Student: The target is the bacterial ribonuclease VapC: MILIDTSVWISLYRKDKAEIGQKMWALTAANEAALCGQVWVEFVGGFRKKDQRKEYEKLLKAYPFLDTSREAYEKAAEFLANHPRLGAGDAIIAATAVTQKVPLLTLDHDFKVLEKEGLEIISSAP

The starting nanobody is: QVQLVESGGGLVQAGGSLRLSCAASGFTVSDRNMYWYRQAPGKEREWVAAILLLFDSTEYADSVKGRFTISRDNAKNTVYLQMNSLKPEDTAVYYCYVYVGRSYWGQGTQVTVSA

The predicted pose of the binder on its target:
Amino acid sequence: MILIDTSVWISLYRKDKAEIGQKMWALTAANEAALCGQVWVEFVGGFRKKDQRKEYEKLLKAYPFLDTSREAYEKAAEFLANHPRLGAGDAIIAATAVTQKVPLLTLDHDFKVLEKEGLEIISSAP
Amino acid sequence: QVQLVESGGGLVQAGGSLRLSCAASGFTVSDRNMYWYRQAPGKEREWVAAILLLFDSTEYADSVKGRFTISRDNAKNTVYLQMNSLKPEDTAVYYCYVYVGRSYWGQGTQVTVSA
């Protein structure tokens, strides 16, 4: 399983990076792609139109869902304390990946600082 | 209540064909990614084919590309695996899989390909 960050879902929506589309297709076909609650809120919450939200929720419901535990929230707080410029959403996503022992696929360079905290980041290149 | 029931397995000679069916209930197959897996004796379960919402697409394991076709019939709420040019290496129990809040597996259907 690989946790798919919000930036990847946004890139798929915008169709702005063909290599991300191919990567996501391969991961989805192999049943290796997952999401978490923070990713859901960030991606779906970005659509103002109810019909768009329903369409994208249908897509996301087809993917395995990784729970964010209390342990993950405690870890996210440590990430923020140690890396003050990190966003709370990014900290929660990274902590979910770390506590679930899965790598993260992201286009957001802000996660790079967390590699030394145990976050494995997957290359977006094929 | 989510349920998957596979059928269409059997004994066939190498080079033959079979069509597997996965009848689904408790969810709509067109709203989900649907998968076929197989497990040969003494081996781990392996991915075979997928029919995806993403790009309305299908994908296959390299070992079956060009020989197997996954499809769905939304009116029957059923997913199919058409298996052509069967080889002895295709001998396995074939499973249908879906994620609907959690993972669900069918009971499986045996496919045996004799030389």

Tutor: All the structures and binding effects we discuss come from computational prediction, not from laboratory experiments.

Student: Numbering each chain sequentially, what does L52->D do in the nanobody's CDR2?

Tutor: It is predicted to bind about as well as the start. L52 rests against the target's T28 and A29, and the aspartate keeps only T28. Elsewhere, the binder's S57 and E59 stop packing against target W25, while its N33 gains a hydrogen bond to the backbone of A62 and its F55 reaches M24. The gains and losses may cancel. The starting design remains the baseline.

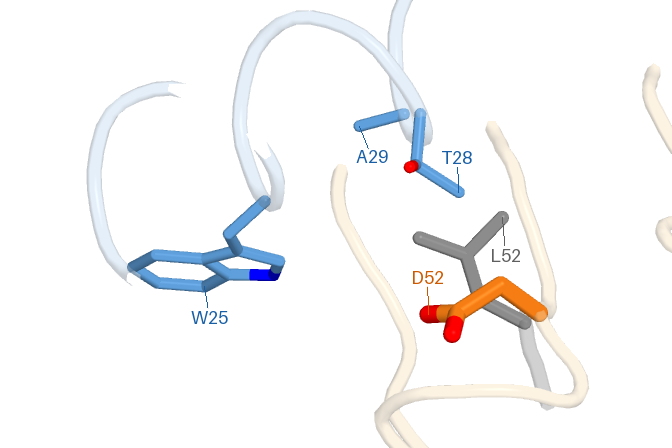
L52->D beside target W25, T28 and A29, with the old side chain in gray, the new one in orange and target residues in blue. Throughout, dashed lines are the polar contacts of just the one model drawn; the text goes by what most predictions agree on, which may be fewer bonds.

Student: What about F55->H in CDR2 together with Y99->F in CDR3?

Tutor: That variant is predicted to bind much worse, and it has no reliable placement on the target. In the baseline, F55 lies against target G21, while Y99 leans on Y63 and P64 and hydrogen bonds to the backbone of F65. Histidine is more polar than phenylalanine, and Y99->F removes a hydroxyl. Either could matter, and both are dropped.

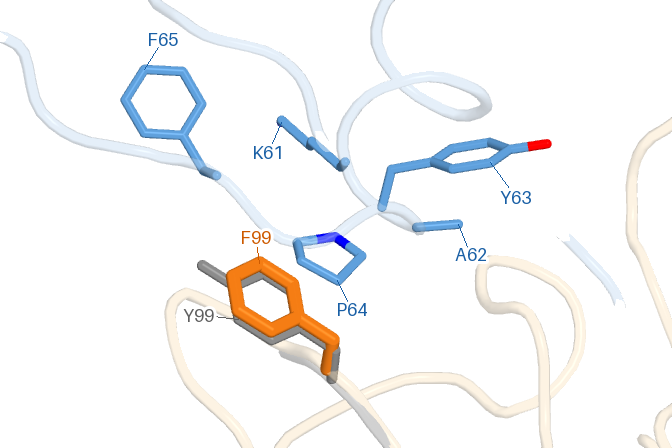
Y99->F with target residues K61 through F65.

Student: And N33->F in CDR1 with Y99->H?

Tutor: The pair is predicted to diminish binding sharply, again leaving the complex uncertain. N33 only grazes the target's T28, A62 and Y63, so a phenyl ring might not find room there. Histidine at 99 is shorter than tyrosine and may not reproduce its contacts. The two effects can't be separated.

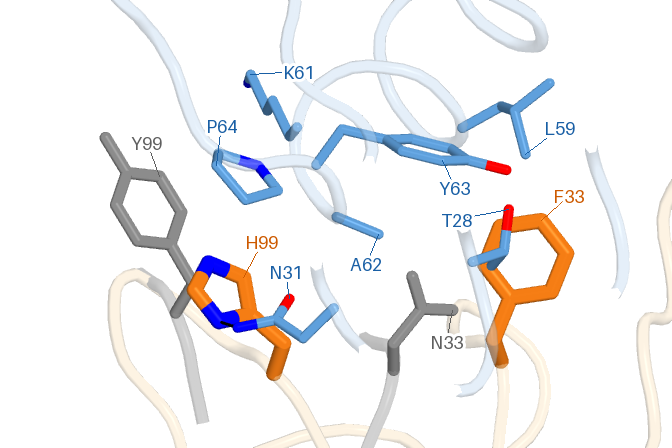
Y99->H and N33->F near target T28, N31, A62, Y63 and P64.

Student: How does L52->F fare with Y97->T in CDR3?

Tutor: It is predicted to bind far worse, with no dependable arrangement to inspect. Phenylalanine adds bulk where L52 already meets the target helix at T28 and A29, and threonine removes the ring that lies against target N31. Crowding or lost contact could be responsible, so the baseline keeps both original residues.

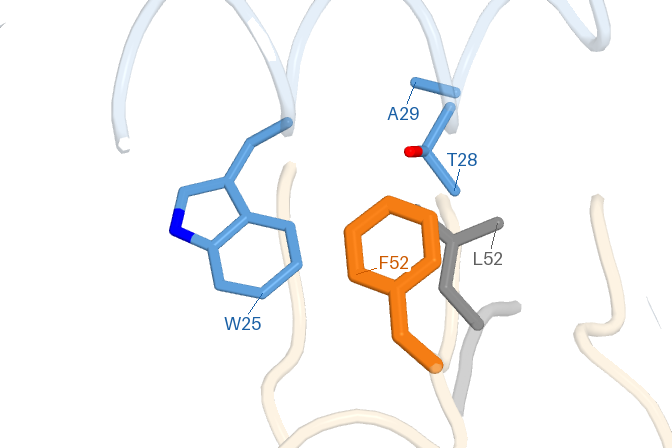
L52->F alongside target W25, T28 and A29.

Student: Suppose CDR1 takes both D31->F and Y35->T.

Tutor: This variant is predicted to bind worse. The binder's D31 forms a salt bridge with target K58, which an uncharged phenylalanine cannot do, and F31 merely brushes A62. Y35 hydrogen bonds to the backbone of target T28 and touches A29 and N31, whereas T35 just hydrogen bonds to N31.

In the framework, Y37 gains a hydrogen bond to the target backbone at A30 and W47 loses one at A29. The binder's L53 also leaves K58. The lost salt bridge is a plausible cause, though it isn't isolated. Neither mutation is kept.

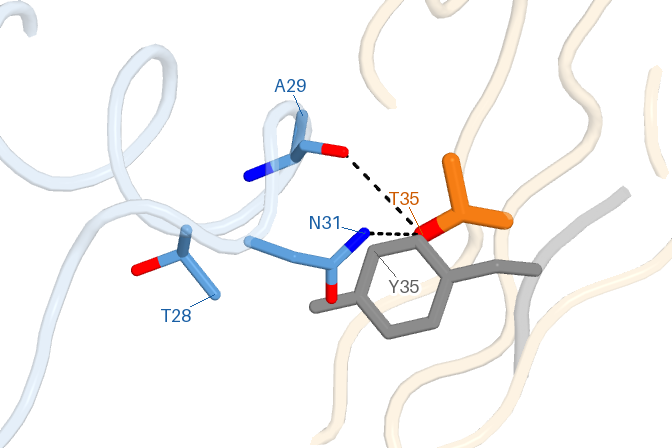
Y35->T facing target T28, A29 and N31.

Student: What happens with R32->N and F55->M?

Tutor: Together they are predicted to diminish binding greatly, and no trustworthy binding mode emerges. The binder's R32 hydrogen bonds to the backbone of target K61, which a shorter asparagine may not reach. Methionine keeps position 55 hydrophobic but replaces a flat ring with a flexible chain. It is unclear which matters more.

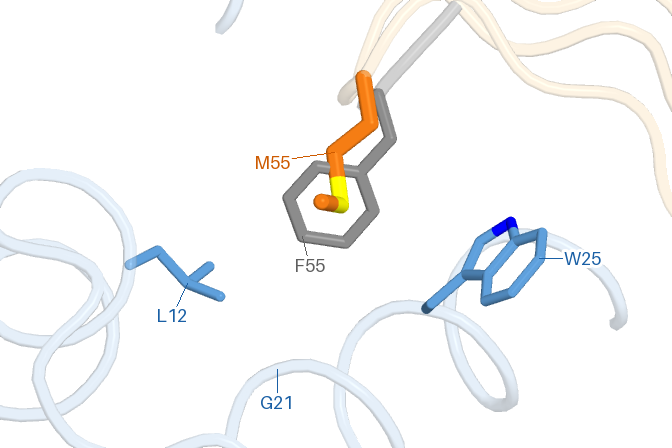
F55->M near target L12, G21 and W25.

Student: And R32->G by itself?

Tutor: It is predicted to bind worse than the baseline. The hydrogen bond to target K61 disappears, glycine makes only a faint contact with A62, and the binder's L53 no longer rests on K58. In this setting the arginine seems to help hold the binder against that stretch of helix, so it stays.

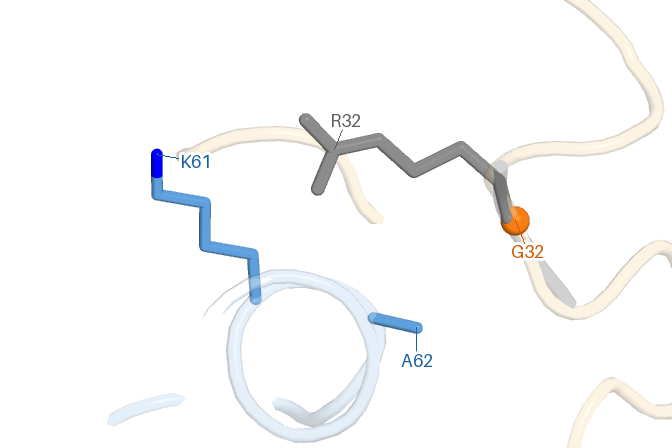
R32->G next to target K61 and A62.

Student: How about F55->Q with Y97->K?

Tutor: The variant is predicted to bind much worse, and its position on the target is unresolved. The aromatic rings against target G21 and N31 both give way to flexible, polar side chains, which probably offer poorer packing surfaces. Since they change together, neither can be singled out. We are still on the starting design.

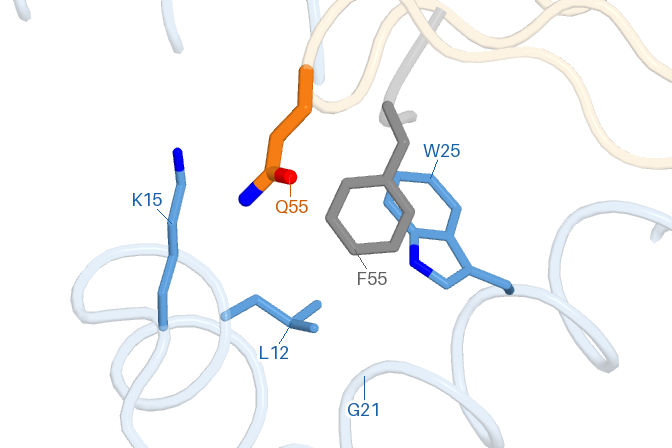
F55->Q with target L12, K15, G21 and W25.

Student: What do L52->V and E59->Q do in CDR2?

Tutor: They are predicted to boost binding. The smaller valine keeps target T28 and gives up A29, and the binder's L54 now touches T28 too. Q59 lies against W25 and A29 just as the glutamate does. A neutral amide may suit that largely nonpolar surface better than a charge, or the smaller residue at 52 may let the loop settle. Both mutations enter the new baseline.

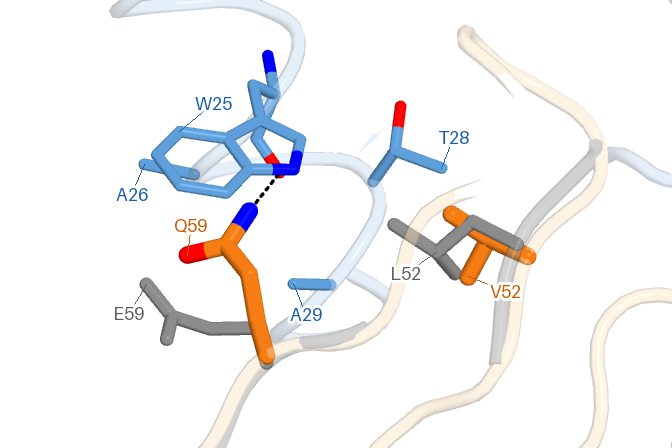
E59->Q and L52->V along target W25, A26, T28 and A29.

Student: From there, what about Q59->W?

Tutor: That is predicted to bind far worse. Tryptophan touches the same target residues, W25 and A29, so the contacts don't explain the drop. Perhaps this spot favors a slender, polar side chain over a bulky ring. Q59 stays.

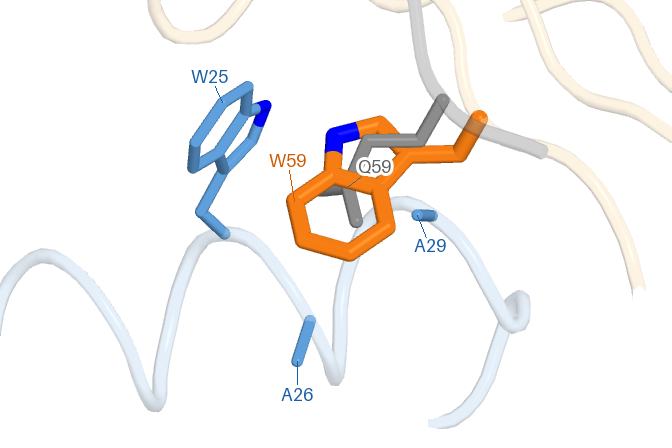
Q59->W beside target W25, A26 and A29.

Student: And Y35->F?

Tutor: This mutation is predicted to diminish binding severely. The ring still meets target A29 and N31, but without the hydroxyl the hydrogen bond to the backbone of T28 is gone. That suggests position 35 needs a polar group able to pair with the target, and ring contact alone is not enough. The baseline keeps its tyrosine.

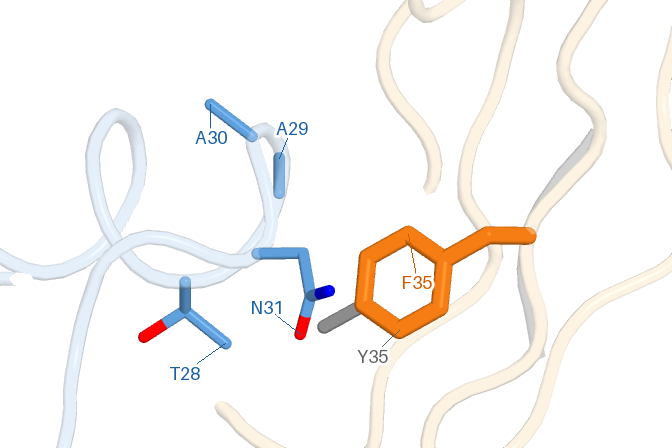
Y35->F against target T28, A29, A30 and N31.

Student: What does N33->W do?

Tutor: It is predicted to bind much worse, with no convincing fit to the target. The asparagine only skims target T28, A62 and Y63, but light contact need not mean spare room. This single mutation and the earlier variant containing N33->F are both consistent with a space too tight for an aromatic ring. N33 stays.

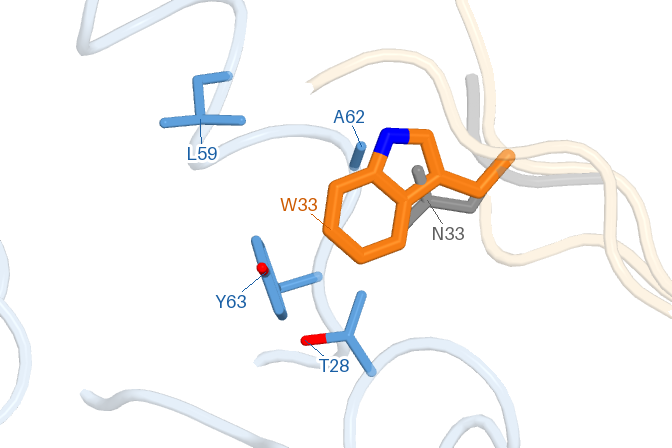
N33->W among target T28, L59, A62 and Y63.

Student: How does L54->W in CDR2 compare?

Tutor: This one is predicted to bind better. Leucine touches the target's M24 and T28, whereas tryptophan reaches W9, L12, F43, Y56 and L59. These aromatic and aliphatic side chains appear to form a hydrophobic pocket, which a broad indole can fill more fully than leucine. Next door, the binder's F55 gains contact with L12, M24 and T28, although S57 stops packing against W25. W54 joins the baseline.

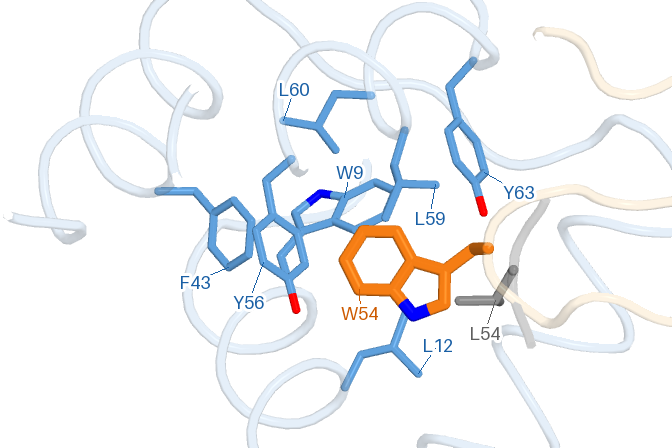
L54->W surrounded by target W9, L12, F43, Y56, L59, L60 and Y63.

Student: What about V52->D on that baseline?

Tutor: It is predicted to boost binding, and it is carried forward. Aspartate touches target T28 just as valine does, and the new contact is between the binder's W54 and target Y63. Aspartate may shape the loop so that the tryptophan sits better. That would fit its making no real difference in the starting design, which has leucine at 54.

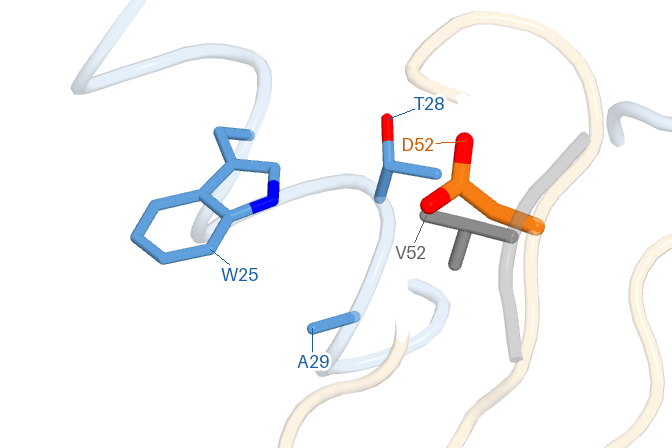
V52->D with target W25, T28 and A29.

Student: And R32->G combined with Y35->T?

Tutor: This variant is predicted to bind better and becomes the baseline. Glycine again gives up the hydrogen bond to target K61 and only grazes A62. T35 trades the tyrosine's bond to the T28 backbone for one to N31, so unlike phenylalanine it still has a polar partner. The binder's Y37 gains hydrogen bonds to N31 and the backbone of A30. Meanwhile W47 loses its bond to the A29 backbone, Y97 loses one to N31, and F55 leaves T28.

Each mutation appears earlier in a variant predicted to bind worse. Now W54 may anchor the binder well enough to favor the rearrangement, and D31 is present, unlike in the earlier T35 variant. Neither mutation can take the credit alone.

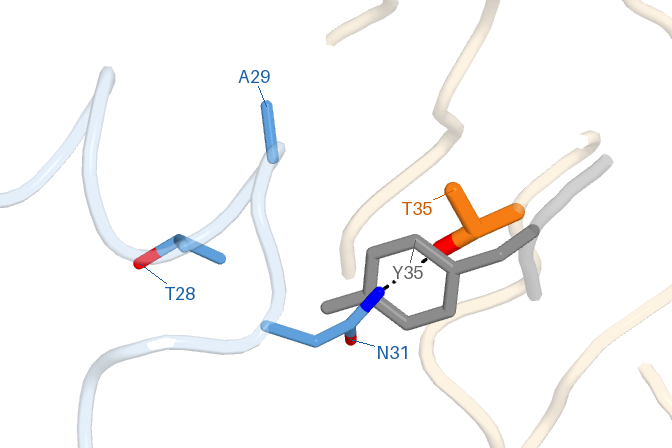
Y35->T shown with target T28, A29 and N31.

Student: Which design comes out best overall?

Tutor: The one carrying R32->G, Y35->T, L52->D, L54->W and E59->Q. It is predicted to bind far better than the start, with a confidently modelled interface.

Its sequence is: QVQLVESGGGLVQAGGSLRLSCAASGFTVSDGNMTWYRQAPGKEREWVAAIDLWFDSTQYADSVKGRFTISRDNAKNTVYLQMNSLKPEDTAVYYCYVYVGRSYWGQGTQVTVSA

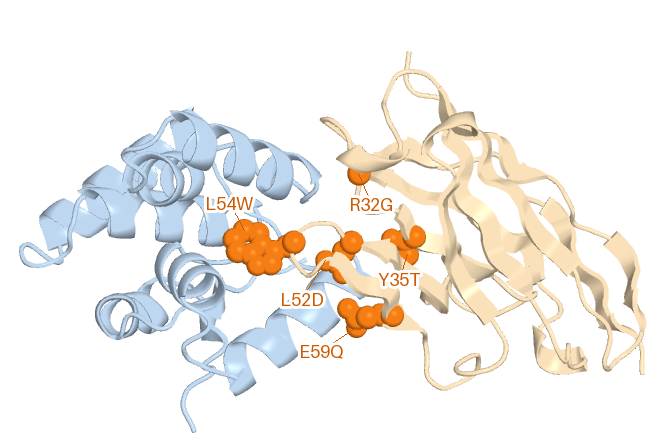
The whole final complex, with the target in pale blue, the binder in pale orange and side chains that differ from the start as orange spheres.

Student: So what does this target want from a binder?

Tutor: The predictions favor a large aromatic at binder position 54, filling the pocket lined by target W9, L12, F43, Y56, L59 and Y63. Beside it, F55 covers L12, M24 and W25, and a compact aspartate at 52 meets T28. Neutral, polar S57 and Q59 hydrogen bond to W25.

Around the target's A30 and N31, they favor hydrogen-bonding side chains at binder positions 35 and 37, with W47 against A29 and A30 and Y97 against N31. The binder's D31 pairs with K58, and Y99 lies along Y63 to F65.

They disfavor tryptophan at 33 or 59, phenylalanine at 35, and removing R32 alone from the starting design. Every variant replacing D31, F55, Y97 or Y99 is also predicted to bind worse, but those changes always come in pairs, so the case for keeping each one is less certain.